Mutating a nanobody against PTS ascorbate transporter subunit IIB

The target is PTS ascorbate transporter subunit IIB, from the Terrabacteria group.

Target sequence: MNKLNILFVCGAGLGSSFAAQMSTEDVLNKLGVEAKLDHVDISSAVSMKPDIIITAENFRSQFEKFSLDSSTDIIYLRNIVSKPEIEEKITPVLTAKGVM

Starting nanobody: QVQLVESGGGLVQPGGSLRLSCAASGFTFSDYGIEYMGWFRQAPGQGLEAVAAINLKRGSKYYADSVKGRFTISRDNSKNTLYLQMNSLRAEDTAVYYCAAFTPNMEYGELEIHYWGQGTLVTVSS

A model of the two together, with the target as the first chain:
Amino acid sequence: MNKLNILFVCGAGLGSSFAAQMSTEDVLNKLGVEAKLDHVDISSAVSMKPDIIITAENFRSQFEKFSLDSSTDIIYLRNIVSKPEIEEKITPVLTAKGVM
Amino acid sequence: QVQLVESGGGLVQPGGSLRLSCAASGFTFSDYGIEYMGWFRQAPGQGLEAVAAINLKRGSKYYADSVKGRFTISRDNSKNTLYLQMNSLRAEDTAVYYCAAFTPNMEYGELEIHYWGQGTLVTVSS
């Protein structure tokens, strides 16, 4: 299948994984891009070798301890529900992956 | 004024099923300003947990890992009612279930909920 696999790593707060997925799916729908979205912990996100990892900026130092697969791109968001920020940062990644 | 009223809770044995309903008033599911509805629960002695949510325009559905494959969120726009079908119930599902309406916004890593129902109790016990 040609669907991208996107994994979210979010904090433990109420509904944070829902909010991240909701906001990103809204942006992907606007861009006409299909993807499988799910949320996982850090170690699972790395081991599952998704096409894209989306996470909050405060997780950067934790992710920098890992060697990501060369096909996996990681996006750090200051505001995980900001559709403008998500669109700005995901667009070049999607273009590079050839899905837009 | 927005009101959310849950119903359908009760006592059920493990492995059983229940369907929760949430009757909404004060807005329609097509009104701007409310993008999502969902179900949240609070087990005895625990904090709130997000269970499921649905995008009111697109119908996209979101589930907590603990309920995936067992629970189904849905809506009936003509009745302005949100549903949660709960199958294969476990003792761990025992909680007060709250209906909620919101537009995604995060404060200190938590989803901000604009409107809450009063809750309906689900007890899963043999």

All structures and binding outcomes here are computed predictions, not measurements.

Q: Is G109A with E110G, both in the binder's CDR3, predicted to compromise binding relative to the start?

A: Yes, it compromises predicted binding. Binder G109 originally grazes the target, while E110 rests against target loop residues G13 and L14. The mutant cannot be placed reliably, and neither mutation can be blamed alone.

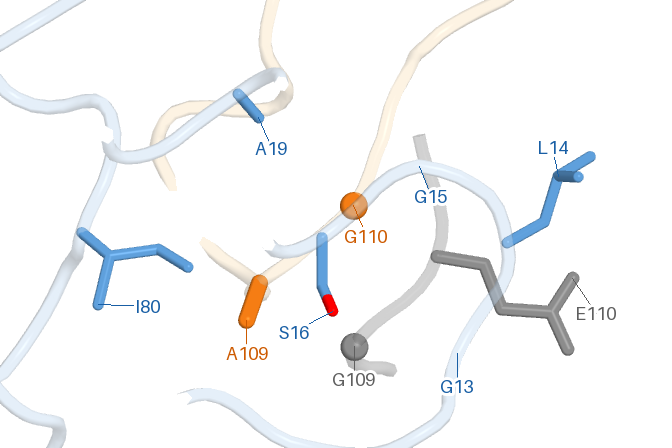
G109A and E110G on the earlier pose near target G13, L14 and S16, with old side chains gray, new ones orange and target residues blue. These views use one predicted model apiece and draw its polar contacts as dashes; the text counts only contacts that most of the models share.

Q: Does M106E, in CDR3, improve predicted recognition of the target?

A: No, it is about the same, so the starting design stays. Methionine's packing against target S16, A19, I80 and V81 gives way to a backbone hydrogen bond with target N79. Gains and losses across the interface may cancel.

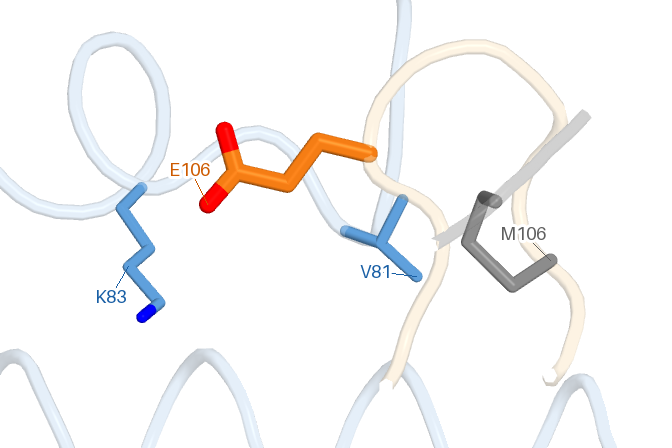
M106E near target V81 and K83, with the old binder laid onto the new pose.

Q: Is predicted binding better after Y62R, in CDR2, or not?

A: It is worse. The tyrosine lies against target helix residues F18, Q21 and M22 and hydrogen-bonds to E25. With arginine, no dependable complex emerges; a flexible, charged chain probably covers this largely hydrophobic patch poorly.

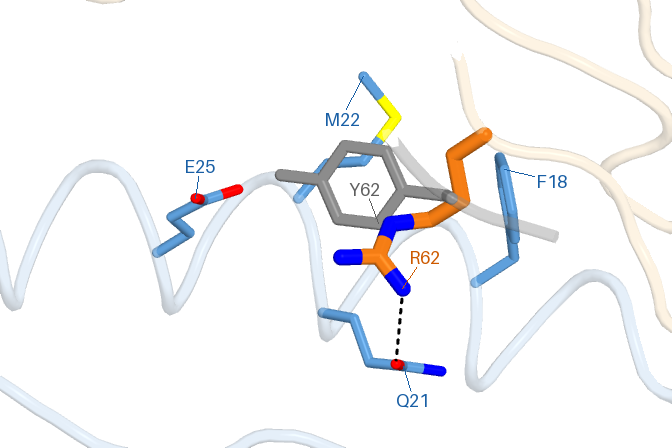
Y62R beside target F18, Q21, M22 and E25.

Q: Would the CDR3 mutant G109Q be expected to bind more weakly than the running best, or more strongly?

A: More strongly, by prediction, and it becomes the running best. Where glycine hardly reaches the target, glutamine packs against target N79 and I80 and hydrogen-bonds to the I80 backbone. Binder M106 also gains a backbone hydrogen bond to target N79, suggesting that CDR3 is better anchored on this loop.

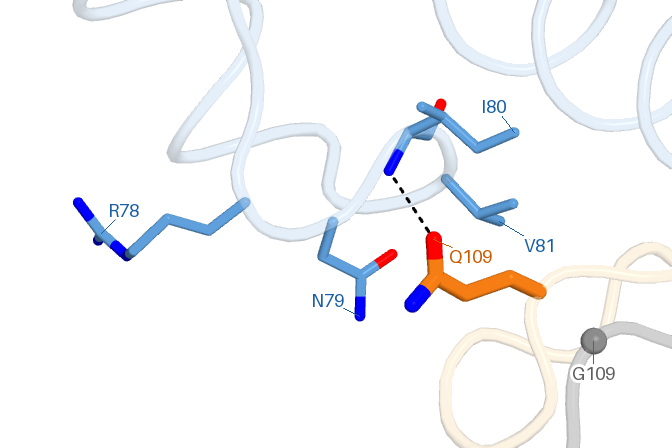
G109Q near target R78 to V81, with the old binder laid onto the new pose.

Q: With Q109 in place, is the Y62R mutant predicted to bind worse?

A: Yes, far worse. The ring covering target F18, Q21 and M22 goes, along with its hydrogen bond to E25, and the binder's placement is again uncertain.

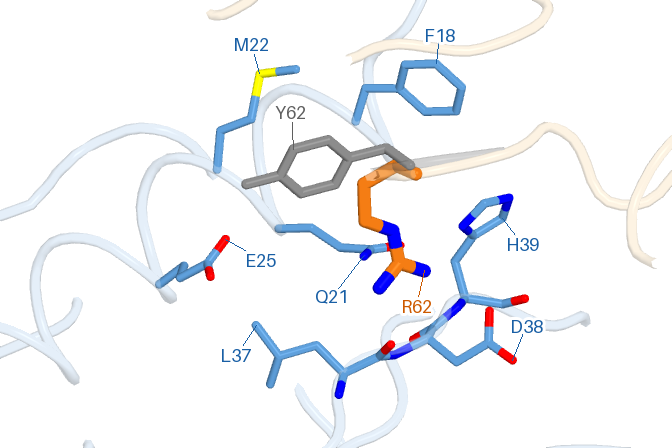
Y62R on the earlier pose, near target F18, Q21, M22 and E25.

Q: I only have budget for mutants that improve predicted binding. Does E110F, in CDR3, qualify?

A: It doesn't; predicted binding falls sharply. The glutamate touches target G13 and L14 and hydrogen-bonds to the L14 backbone. Phenylalanine's side chain cannot make such a bond, which may be why no convincing pose appears.

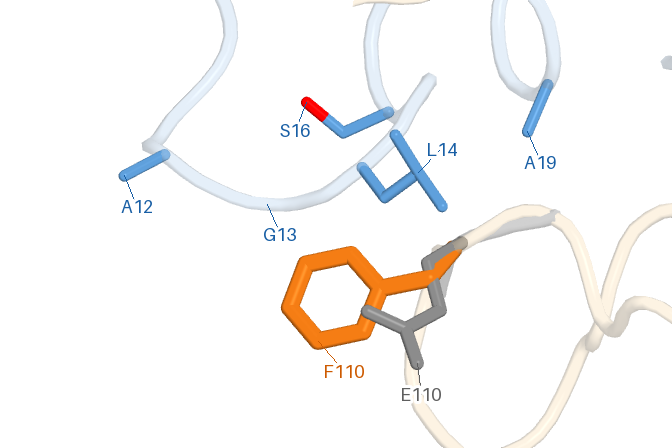
E110F beside target G13, L14 and S16.

Q: Does R58Y in CDR2, with P104I in CDR3, compromise modelled binding relative to the running best?

A: Yes, it does. Binder position 58 trades a salt bridge with target D26 for packing against D26 and N29. Position 104 keeps target A19 but exchanges M22 for V81, and the binder's framework loses contact with target L14. The mutations' effects cannot be separated here.

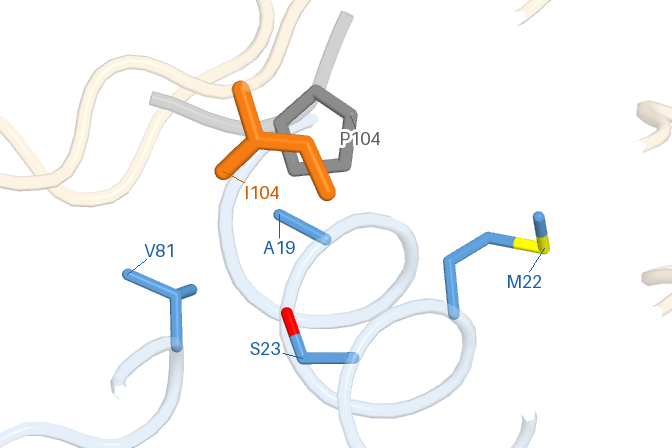
P104I among target A19, M22, S23 and V81.

Q: Does M106Y confer improved recognition in the prediction?

A: No, predicted recognition worsens. Tyrosine keeps the backbone hydrogen bond to target N79 and the contact with V81, leaves S82, and both touches and hydrogen-bonds to K83. These contacts do not explain the decline.

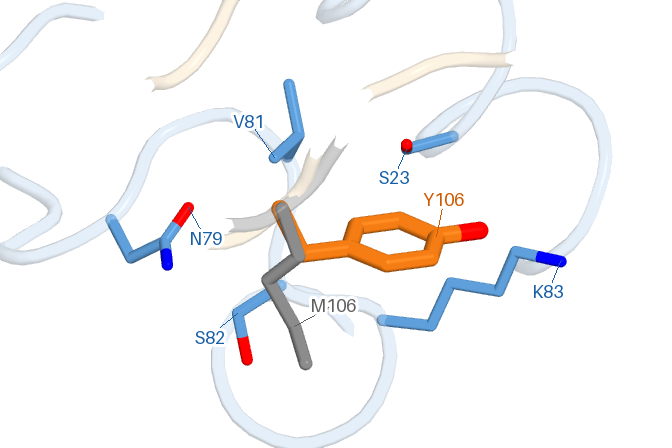
M106Y near target N79, V81, S82 and K83.

Q: Is computed binding better after Y36V in CDR1 plus L111V in CDR3, or not?

A: It is far worse, with no trustworthy pose. Binder Y36 normally touches target M22, while L111 shares a backbone hydrogen bond with target L14 and nestles against G15, F18, A19 and M22. The shorter valines may leave gaps, though either could be responsible.

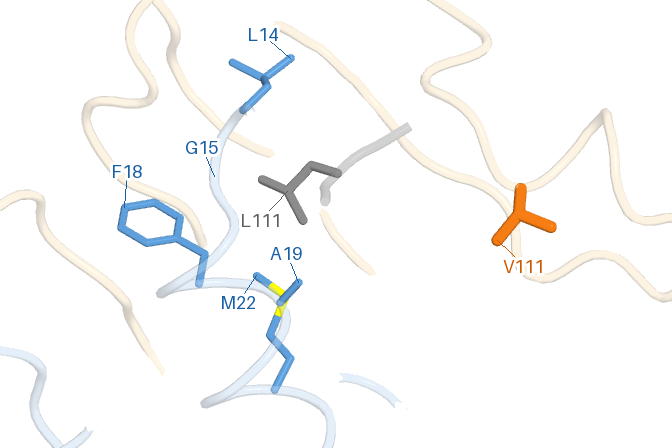
L111V on the earlier pose, among target L14, G15, F18, A19 and M22.

Q: Would R58Y with M106E be expected to bind more weakly than the running best, or more strongly?

A: Much more weakly, by prediction. The pair removes arginine's salt bridge to target D26 and the methionine lying against target V81 and S82. The resulting complex is too uncertain to show what replaces them.

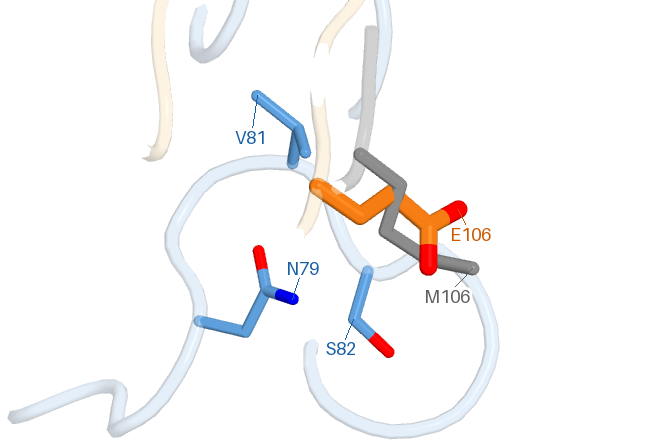
M106E from the double mutant, near target N79, V81 and S82.

Q: Is M106E alone, added to the running best, predicted to bind worse?

A: No, better, and it is carried forward with G109Q. Glutamate retains the backbone hydrogen bond to target N79 and the S82 contact while losing V81, which offers no clear explanation. Since the same mutation is neutral in the starting design, its benefit seems to depend on binder Q109.

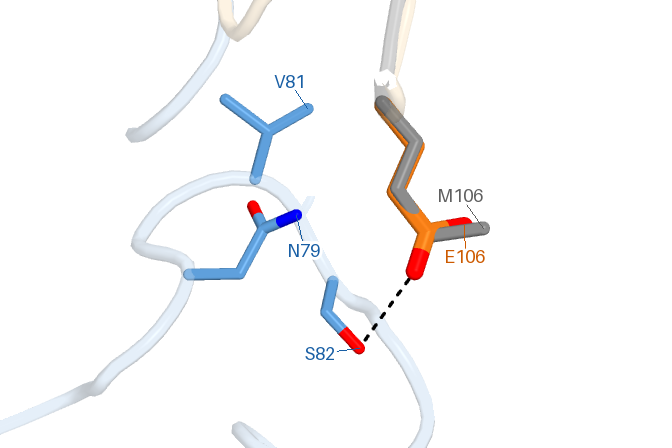
M106E beside target N79, V81 and S82.

Q: My budget covers only predicted improvements. Does S60R, in CDR2, qualify?

A: It doesn't; predicted binding is about flat, and serine stays. Its hydrogen bond to target E25 becomes a salt bridge, and arginine also reaches target L37 and the A35 backbone. The cost of immobilizing a long side chain may offset these additions.

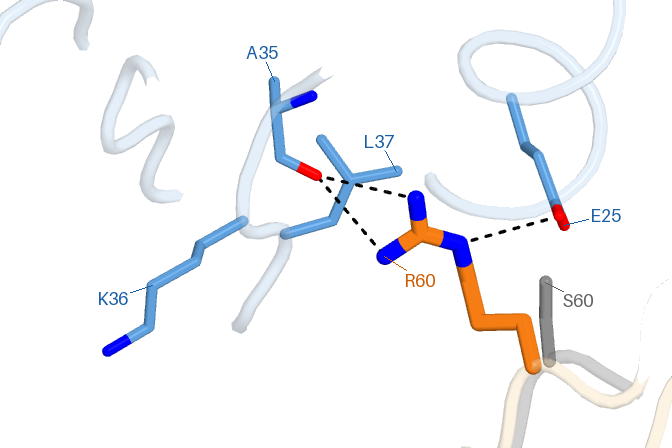
S60R near target E25, A35, K36 and L37.

Q: Does combining R58Y with S60R compromise predicted binding?

A: Yes, it does. Binder R60 again pairs with target E25, but R58's salt bridges to target E25 and D26 vanish, and tyrosine finds no lasting partner. As S60R alone is neutral, R58Y appears to carry the cost in this combination.

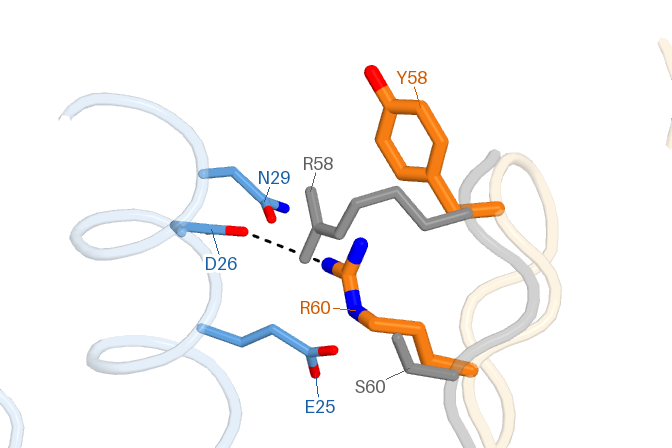
R58Y and S60R beside target E25, D26 and N29.

Q: Does P104I by itself improve modelled recognition?

A: No, it worsens greatly. Isoleucine keeps proline's contacts with target A19 and M22 and adds V81. However, binder E106 loses target S82, and binder E110 loses target G13 and its hydrogen bond to L14. Proline's rigid ring probably helps shape CDR3 for its neighbors.

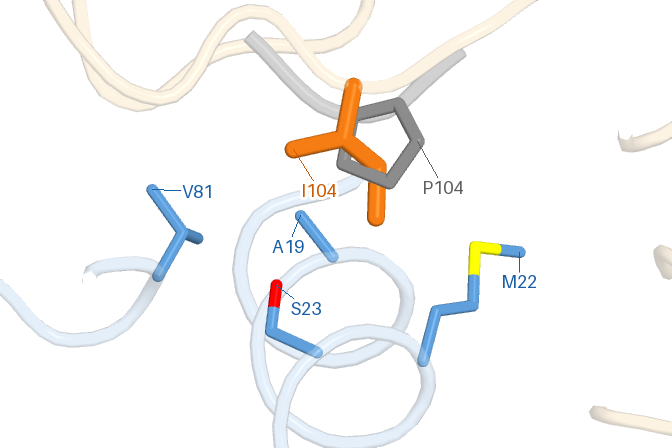
P104I beside target A19, M22, S23 and V81.

Q: Is predicted binding better after L111P, or not?

A: It is far worse, and the binder has no reliable placement. Proline lacks an amide hydrogen and restricts the backbone, so it may break the backbone bond to target L14. It also lacks leucine's reach toward target F18, A19 and M22.

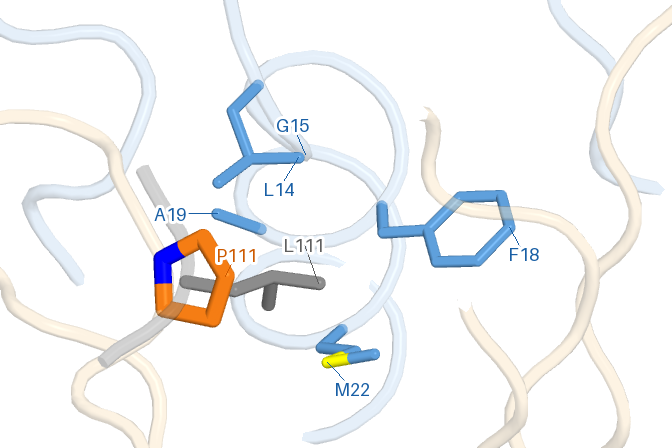
L111P among target L14, G15, F18, A19 and M22.

Q: Would the E106W mutant be expected to bind more weakly than the running best, or more strongly?

A: Far more weakly, as modelled. Tryptophan keeps the backbone bond to target N79 and extends the packing from S82 to V81, K83 and P84. The contacts give no clear cause, but together with M106Y this suggests that bulky aromatics fit poorly here.

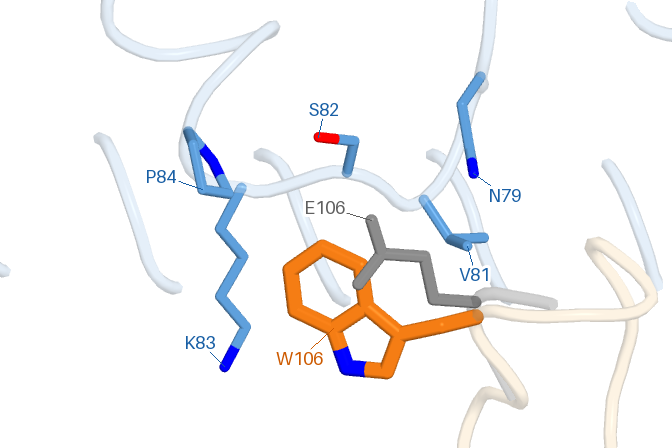
E106W near target N79 and V81 to P84.

Q: Is the mutant with Y36G and R58Y predicted to bind worse?

A: No, better, and both mutations join the running best. Glycine gives up most of binder Y36's contact with target M22. Binder Y58 replaces arginine's salt bridges with packing along target E25, D26 and N29 and a hydrogen bond to D26. Binder K57 now forms a salt bridge with target D26, and binder N55 hydrogen-bonds to target E25. Removing the ring at position 36 may let CDR2 settle differently, but neither mutation is tested alone.

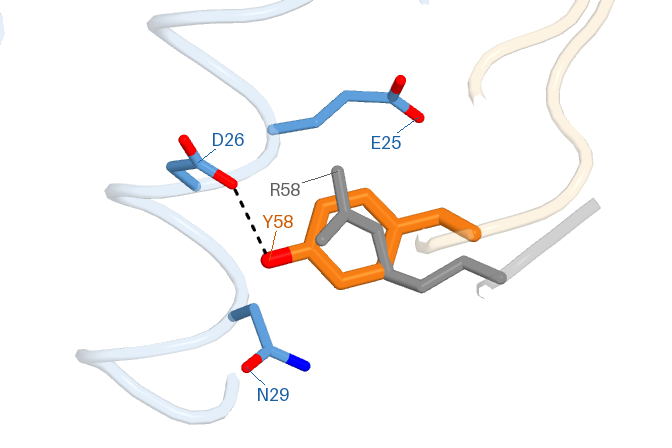
R58Y beside target E25, D26 and N29.

Q: If I can afford only mutants with better predicted binding, does S60K qualify?

A: It doesn't; predicted binding drops steeply. Lysine contacts target E25, now hydrogen-bonding through its backbone, and reaches target L37 and A35. Despite gains elsewhere, binder K57 and Y58 lose their salt bridge and hydrogen bond to target D26. Lysine probably disturbs this CDR2 arrangement, which is absent from the design that tolerates S60R.

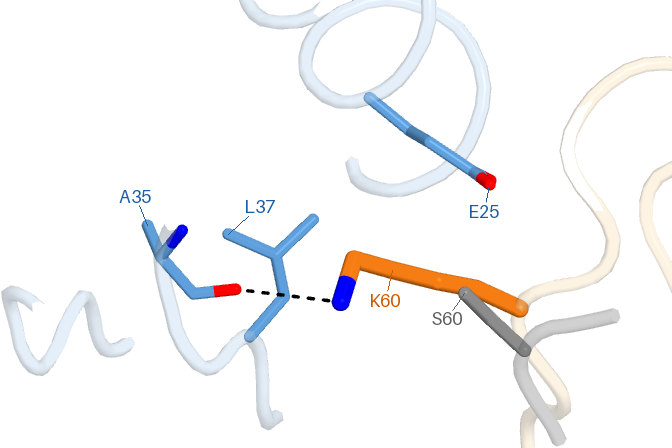
S60K near target E25, A35 and L37.

The overall best carries Y36G, R58Y, M106E and G109Q. It is predicted to bind far better than the start, with a confidently modelled interface.

Final sequence: QVQLVESGGGLVQPGGSLRLSCAASGFTFSDYGIEGMGWFRQAPGQGLEAVAAINLKYGSKYYADSVKGRFTISRDNSKNTLYLQMNSLRAEDTAVYYCAAFTPNEEYQELEIHYWGQGTLVTVSS

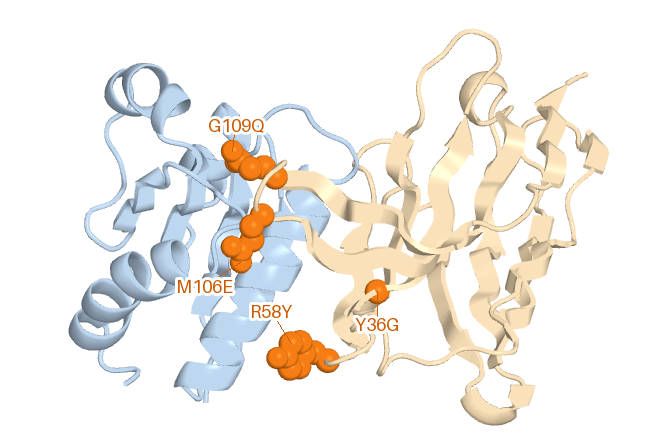
The final complex, with the target pale blue, the binder pale orange and side chains that differ from the start as orange spheres.

The predictions favor a binder that covers the target's hydrophobic L14, F18, A19 and M22. That means keeping aromatic Y62, rigid P104, and L111 with its backbone hydrogen bond, alongside polar E110. At the target loop around N79 and I80, they favor a hydrogen-bonding glutamine at binder position 109 and, with it, glutamate at 106. Target E25 and D26 are best met by binder N55, K57, Y58 and a small S60, with Y58 favored only in company with G36.

They disfavor aromatics at binder positions 106 and 110, arginine at 62, isoleucine at 104, proline at 111 and lysine at 60. A larger side chain that touches more of this target often brings no predicted gain, particularly when its neighbors lose their own contacts.